Target, a CoA pyrophosphatase from Gammaproteobacteria: MNRLLWQAVEEALAFAGDAYSFKGDFPQQAAVLVLITDEVSPQVIYTLRAKHLNQHAGEVCFPGGKWELQDSSLLATALRETHEEIGLSSSMIDILGILPARATRSGAMVQPFVGKIPADCRFTLNHHELQDLFTVPLAAFRQGLQVRTDIFEHNGARLRMPAYVYKGFEIWGFTAGVTSELLSLLHSLPIHTG

Starting binder, a 116-residue nanobody (VHH): EVQLVESGGGQVETGGSLRLSCQASGSISRIHLMAWFRQRPGKEREFVATIFIRGGSTTYGSSVKGRFTISRDNAKSTVYLQMNSLKPEDTAVYYCYAESNKGASWGQGTQVTVSS

Predicted starting complex, target first:
């Protein structure tokens, strides 16, 4: 556990996000949790979506999902979906801040929240939603996991996105974009390699 | 459950300032964020500002950005809304909000009236 690292992360996130909508009044709103473990070599949590799903089947994602009318906020959406998907109680999560909202290829506007969790958290996967859950050390991204640059067109704009591979898992698209944003914020921070 | 008590509302002239306070009690160690909403006459409740309790990150509604500042005092379990350059359009009941692991909690509201 590195108290100075977490203070620096919290300070970096204080300047990251600028807009936050509590209401789900966009046609396709969603929220995800970028969960980072509190340990010497922090790990980022990813899920692999089940192949039978209508959207993003077999894709690597952060825990999270679509806003529903009963959700009090997009944070409530992220916490509810995370609990449903990986069994992680919101009482185990310290929400540190947000990253900029981004659209997915399906047109959903997604709000990422960044959370800190204990290193010894246990997960219970919902296999109706997920094939798998894996973690990637933050230090591994700094050592070079990018295998390509993808080009996507969205609303007439061309977007360049990294794609990463770790232990056979491919992180691309929206998830890679959020990952890249996180890494950019943390660029100069001390991250212990192990 | 989280209980929220607002204070600091009142009457002020256009261009003036007010500071609202919201004190949280109950299961406050599990609050992820606190926020201010307002309900203007004849309108639905709308977002004003939020602060993430752990990280301190803030966001603002477009109509108040640059004029209002949300801040926190975690030792007192209190958030504040400093409202400057007030306009008649800011007249509303202001509600404190908290998001915890048990969902949303709302205060009873405090009236702010900005006279021309």
């Amino acid at each position: 556990m590195n108290r100075l690292l977490w203070q620096a992360v919290e300070e970096a996130l204080a300047f990251a996000g600028d807009a936050y909508s509590f209401k789900g009044d966009f046609p396709q709103q969603a929220a995800v949790l970028v969960l980072i473990t509190d340990e010497v070599s922090p790990q980022v949590i990813y899920t692999l979506r089940a192949k039978h799903l209508n959207q993003h089947a077999g894709e690597v994602c952060f825990p999270g999902g679509k806003w529903e009318l009963q959700d009090s906020s997009l944070l409530a959406t992220a916490l509810r979906e995370t609990h449903e998907e990986i069994g992680l109680s919101s009482s185990m999560i310290d929400i540190l801040g947000i990253l900029p909202a981004r659209a997915t290829r399906s047109g959903a506007m997604v709000q990422p929240f960044v959370g800190k969790i204990p290193a010894d958290c246990r997960f219970t996967l919902n296999h109706h939603e997920l094939q798998d859950l894996f973690t990637v050390p933050l230090a591994a991204f700094r050592q070079g996991l990018q295998v390509r640059t993808d080009i996507f067109e969205h609303n007439g704009a061309r977007l360049r996105m990294p794609a990463y591979v770790y232990k056979g898992f491919e992180i691309w698209g929206f998830t890679a974009g959020v990952t890249s944003e996180l890494l950019s914020l943390l660029h100069s921070l001390p991250i212990h390699t192990g | 459950e989280v209980q929220l008590v607002e204070s600091g509302g009142g009457q002020v002239e256009t261009g003036g300032s007010l500071r609202l306070s919201c004190q949280a009690s109950g299961s406050i160690s599990r609050i992820h964020l606190m926020a201010w909403f307002r309900q203007r006459p004849g309108k639905e409740r709308e977002f004003v500002a939020t602060i993430f309790i752990r990280g301190g990150s803030t966001t603002y509604g477009s109509s108040v950005k640059g004029r209002f500042t949300i801040s926190r005092d975690n030792a007192k379990s209190t958030v504040y809304l400093q409202m400057n350059s007030l306009k008649p359009e800011d007249t509303a009941v202001y509600y404190c909000y908290a998001e915890s692991n048990k969902g949303a909690s709302w205060g009873q509201g405090t009236q702010v009236t900005v006279s021309s």

The site ran from the target's E10 and D18–F22, across the strand at D94–I98, to S72–L75 and S90–S91, mixing hydrophobic side chains with serines and acidic residues. Residues are numbered sequentially along each chain, not by an antibody scheme.

All structures and binding changes here were computed, and none was measured at the bench. Each mutant was compared with the parent, meaning the best design up to that point. Edits always refer to the binder.

## Mutant 1: R54P + A104E

R54 in CDR2 formed a salt bridge with target E10 and lay against D94 and L96, close to the like-charged K116. A104 in CDR3 only grazed target S72.

The pair gave a large predicted loss and was dropped. No reliable complex could be modelled. Proline removes the salt bridge and restricts the loop's backbone, while glutamate adds bulk and charge beside the target, so either could have been responsible.

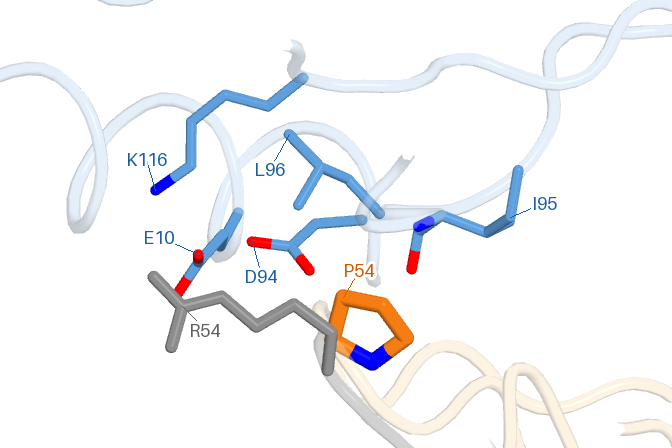
R54P laid onto the parent's pose near target E10, D94, L96 and K116, with the old side chain gray, the new one orange and target residues blue. Each close-up shows one of several predicted models, with close polar atoms joined by dashes; some don't hold up in repeat predictions, and the text doesn't count them.

## Mutant 2: F52K

F52 in CDR2 rested on target I95, G97, I98 and F113.

This single edit was predicted to destabilize the complex severely, and the parent stayed. The mutant had no convincing binding mode. The patch is hydrophobic, and G97 leaves room for a flat ring to approach the strand. Lysine probably covered it poorly and brought a charge that would be costly to bury.

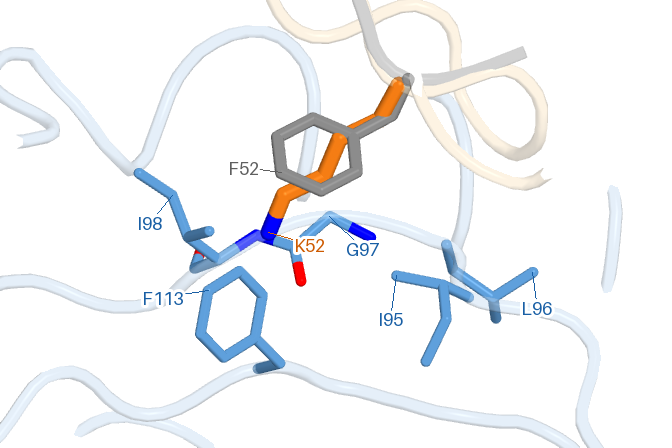
F52K laid onto the parent's pose, with target I95, L96, G97, I98 and F113.

## Mutant 3: L33I + E99K

L33 in CDR1 touched target F22 and L75. E99 in CDR3 hydrogen-bonded to target S72 and S73 and also met L75.

A large predicted loss ruled this mutant out, and its placement was uncertain. Lysine cannot accept hydrogen bonds from serines as a carboxylate can, which makes E99K a plausible cause. Isoleucine's branching near the backbone may also have disturbed the fit.

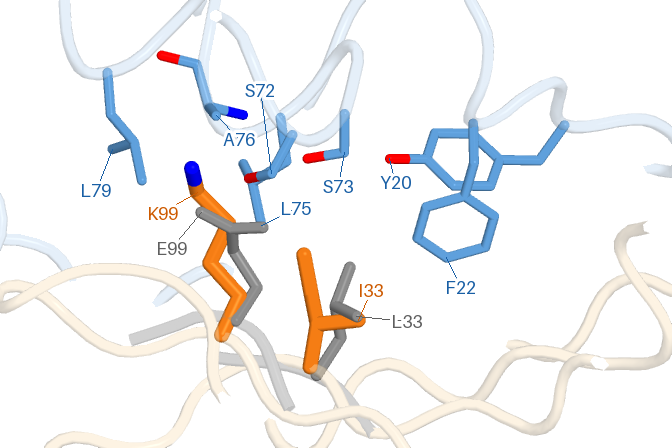
L33I + E99K laid onto the parent's pose, near target F22, S72, S73 and L75.

## Mutant 4: R54K + E99D

Both edits kept the existing charge. R54 had been paired with target E10 near K116, and E99 had bridged target S72 and S73.

The result was a predicted gain, and this became the parent. K54 lay against target D94, without the E10 salt bridge or the close approach to K116. The shorter D99 kept target S73 and L75 but lost the S72 bond, and binder L33 lost touch with L75. Relief of repulsion from K116 may have helped, but the shrinking set of contacts did not clearly explain the gain.

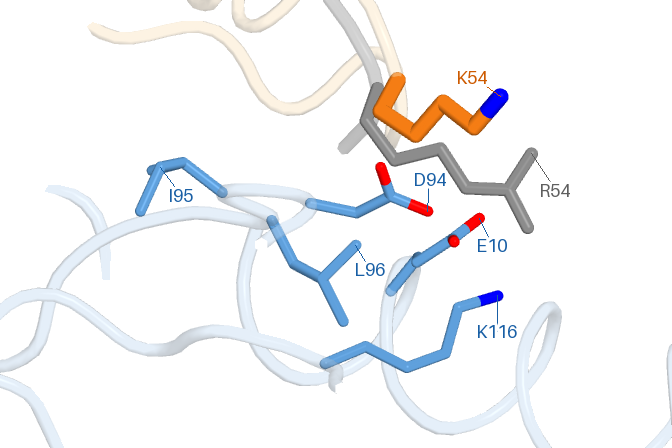
R54K beside target E10, D94, L96 and K116.

## Mutant 5: G55F + A104T

G55 in CDR2 brushed target E10 and L96. A104 now sat against target S72 and hydrogen-bonded to it through the backbone.

Together these were predicted to destabilize the complex greatly, so neither was kept. No dependable pose emerged. Both edits enlarged small residues close to the target, and the loop may also have needed backbone angles that suit glycine.

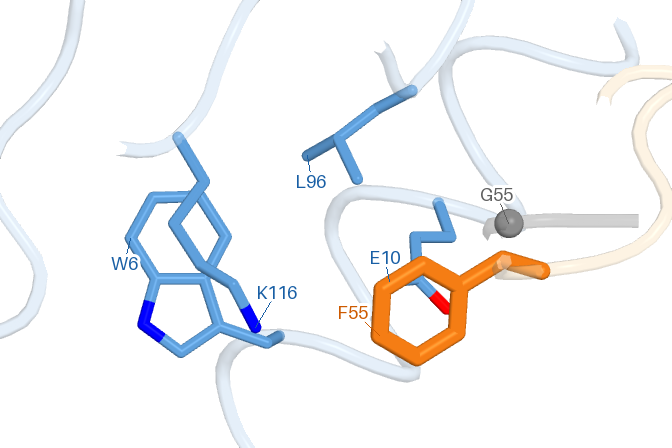
G55F laid onto the parent's pose, near target W6, E10, L96 and K116.

## Mutant 6: K54R + A104S

K54, lying against target D94, went back to arginine, and A104, against target S72, gained a hydroxyl.

Modest as the edits looked, the predicted loss was large and the parent stood. The binder could not be placed with confidence. Arginine had been compatible with a modelled complex in the starting design, so any harm it did here probably depended on context. Every replacement of A104 had accompanied a large predicted loss, though never as the only edit.

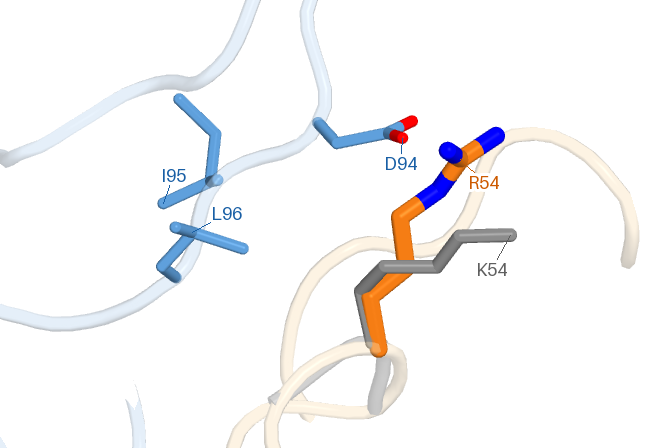
K54R laid onto the parent's pose, beside target D94, I95 and L96.

## Mutant 7: Y97F + D99E

Y97 in CDR3 touched target F22, while D99 bonded to target S73 and touched L75.

This combination was predicted to stabilize the complex and was carried forward. F97 met target S72, and E99 again bonded to both S72 and S73. Elsewhere, binder L33 regained target L75, F52 regained F113, and S57 bonded to the backbone of L13. Binder N101 lost its bond to target S90, and A104 lost its hold on S72.

Glutamate's longer reach probably suited the serine pair, but with so many contacts shifting, the credit could not be assigned to one edit.

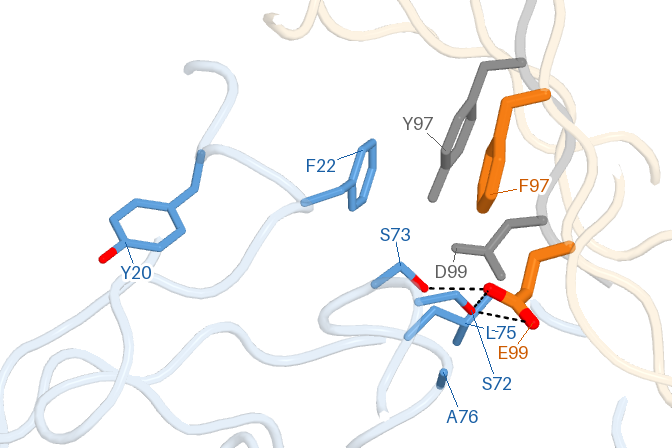
Y97F + D99E near target Y20, F22, S72, S73 and L75.

## Mutant 8: H32Y + K54R

H32 in CDR1 contacted target L75 and I95, and K54 still lay against target D94.

The prediction was a large loss, with no trustworthy pose, and both edits were discarded. Tyrosine may have been too long for the space by L75 and I95. However, this was the second large predicted loss involving K54R, so the arginine was also suspect.

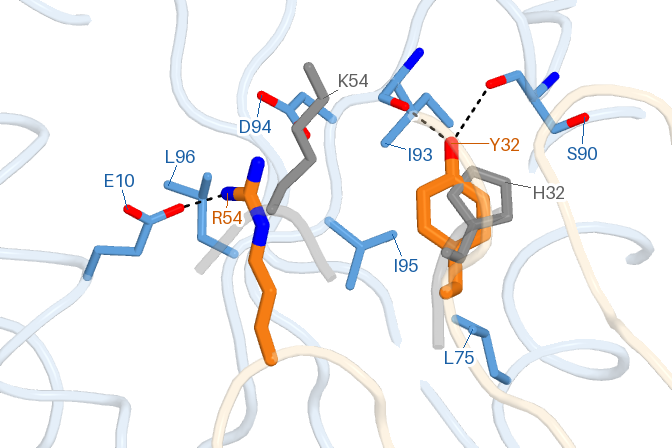
H32Y + K54R with target E10, L75, D94, I95 and L96.

## Mutant 9: G56I + S57A

In CDR2, G56 had no consistent contact with the target, and S57 hydrogen-bonded to the backbone of target L13.

A predicted gain made this the new parent. I56 lay across target E10, E11 and A14. A57 gave up the hydrogen bond and only skimmed target L13, A14, L96 and G97. Binder N101 recovered its bond to target S90, while F97 left S72.

The likeliest source of the gain was the new contact with the helix, where isoleucine could cover A14 and the nonpolar stems of the glutamates, although G56I was not tested alone.

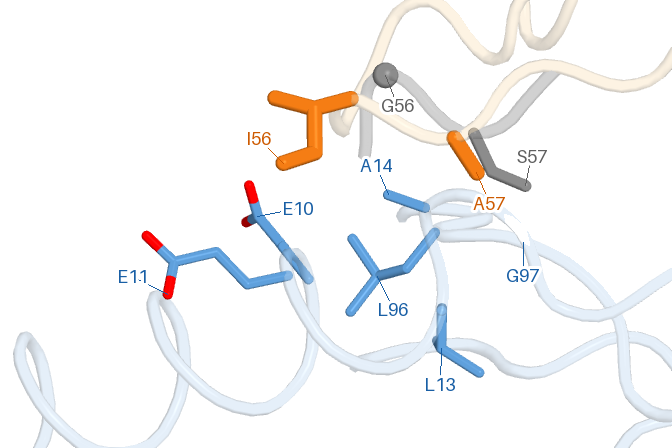
G56I + S57A beside target E10, E11, L13, A14, L96 and G97.

## Mutant 10: A57T + T58I

A57 made only those light contacts, and its neighbor T58 just reached target A14.

Predicted binding was essentially unchanged, so the parent was retained. T57 bonded to the backbone of target L96 and touched G97, while I58 made no lasting contact. The edits may have offset each other, or the new bond may simply have replaced one to water.

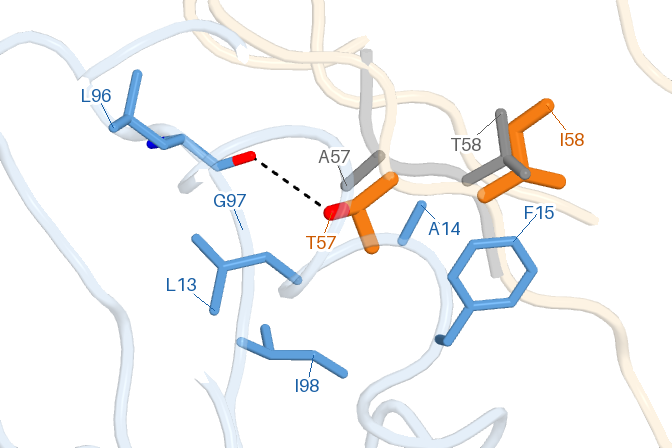
A57T + T58I near target L13, A14, F15, L96 and G97.

## Mutant 11: R30G

R30 in CDR1 had touched target S91 in the starting design but had no persistent contact in this parent.

Removing its side chain was predicted to stabilize the complex, and the edit was kept. G30 made no persistent contact either, so direct interactions did not explain the gain. An indirect effect on loop shape or overall charge was possible.

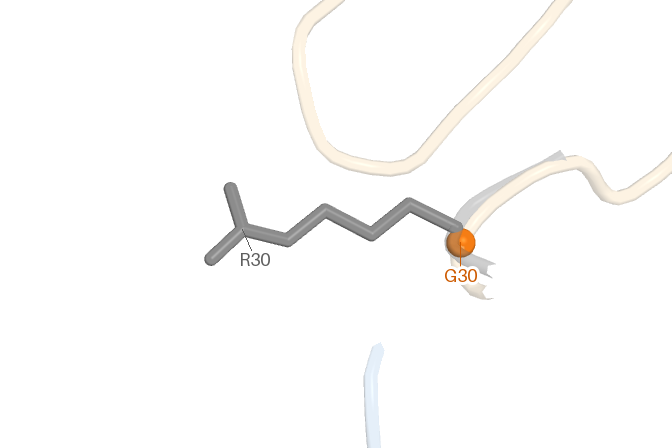
R30G, with no target residue close enough to be drawn.

## Mutant 12: I56F + T58A

I56 covered target E10, E11 and A14. In this parent, T58 formed a backbone-to-backbone hydrogen bond with target A14.

This mutant came out as a predicted loss and was set aside. F56 touched only target E10, and A58 kept just a glancing contact with A14. A rigid ring probably fitted the helix less well than isoleucine did. Alanine can make the same backbone bond as threonine, so its disappearance suggested that the loop had shifted.

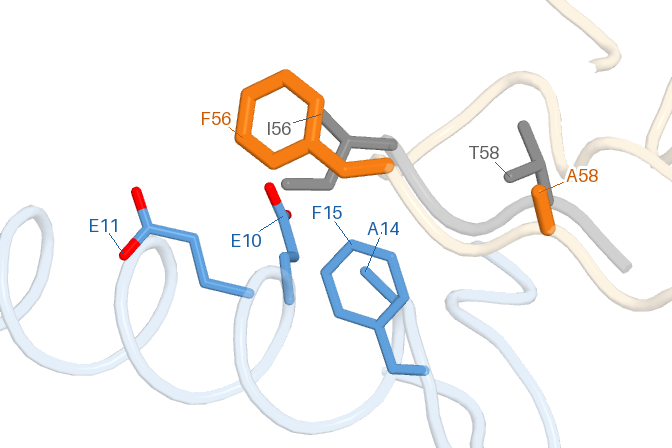
I56F + T58A beside target E10, E11, A14 and F15.

## Mutant 13: A57L + T58P

A57 sat against target A14, next to the backbone bond that T58 made to the same residue.

The edits were predicted to destabilize the complex sharply and were not kept. No credible pose was found. Proline has no backbone NH and could have distorted this segment, while leucine may have overfilled a space that had accepted serine, alanine and threonine.

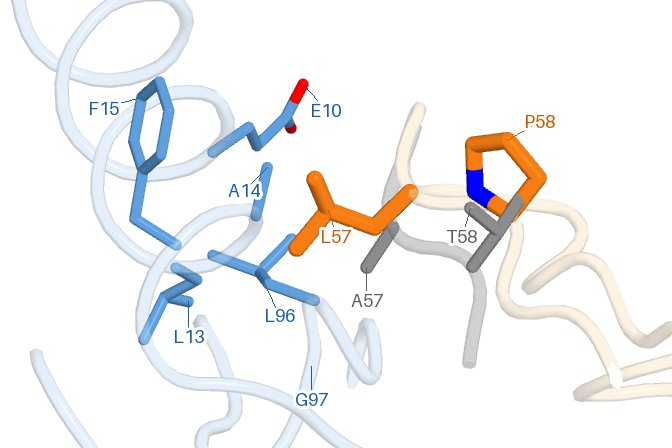
A57L + T58P near target L13, A14, L96 and G97.

## Mutant 14: F52L + N101S

F52 covered target I95 through I98 as well as F113. N101 in CDR3 bonded to target S90 and touched both S90 and S91.

Here too the predicted loss was large, leaving the parent in place and the mutant without a well-defined pose. Leucine is hydrophobic but lacks the ring's broad face, and serine may have been too short to reach target S90. The earlier F52K result made position 52 a reasonable suspect, without clearing N101S.

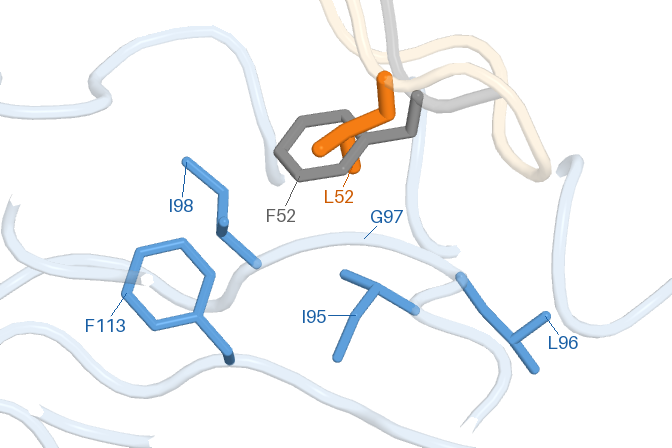
F52L against target I95, L96, G97, I98 and F113.

## Mutant 15: T58I + N101R

T58 held the backbone bond to target A14, and N101 the bond to target S90.

The mutant showed a large predicted loss and was rejected. I58 merely grazed target A14. R101 touched target S91 and formed a salt bridge with D94, but no longer bonded to S90. The new charge pair evidently did not make up for what was lost. T58I had been part of a neutral mutant, which pointed toward N101R, though that earlier parent lacked the A14 bond.

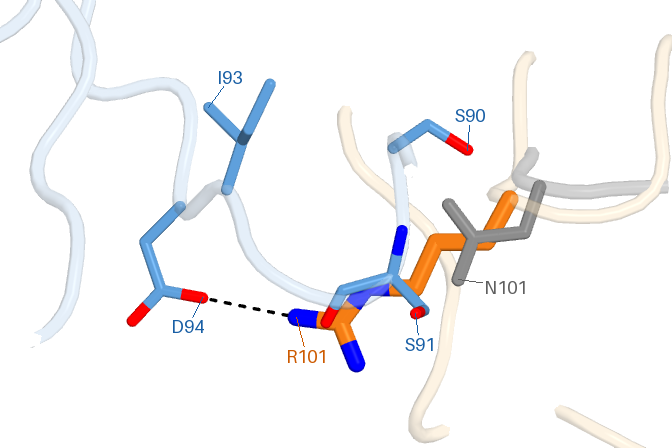
N101R near target S90, S91, I93 and D94.

## The final design

The best design was mutant 11: EVQLVESGGGQVETGGSLRLSCQASGSISGIHLMAWFRQRPGKEREFVATIFIKGIATTYGSSVKGRFTISRDNAKSTVYLQMNSLKPEDTAVYYCFAESNKGASWGQGTQVTVSS

It differed from the start by R30G + R54K + G56I + S57A + Y97F, with position 99 back at glutamate. Overall this was a large predicted gain, with a confidently modelled interface. Binder L33 ended up against target Y20 and L75, and T59 against target A19 and I98, while target F22 had dropped out of the site.

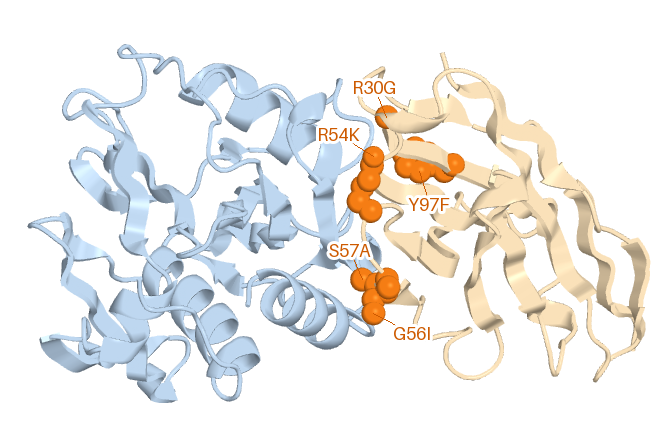
The final complex, with the target pale blue, the binder pale orange and side chains that differ from the start as orange spheres.

## What this target wants from a binder

The predictions favored an aromatic ring at binder position 52, over target I95–I98 and F113, with H32 and L33 covering the neighboring L75. Against the target's E10–A14 helix, they favored a branched aliphatic residue at 56, a small one at 57, and threonine at 58 with its backbone bond to A14.

The target's serines were best matched by polar groups of suitable reach: binder E99 for S72 and S73, and N101 for S90. Lysine was preferred to arginine at 54, beside target D94, and glycine to arginine at 30, for reasons the contacts left unclear.

The predictions argued most directly against lysine at 52. On weaker evidence from paired edits, they also disfavored leucine there, positive charge at 99 or 101, proline in CDR2, and larger side chains at 32, 55 or 104. A salt bridge alone was a poor guide, since one predicted gain gave one up and one large predicted loss added one.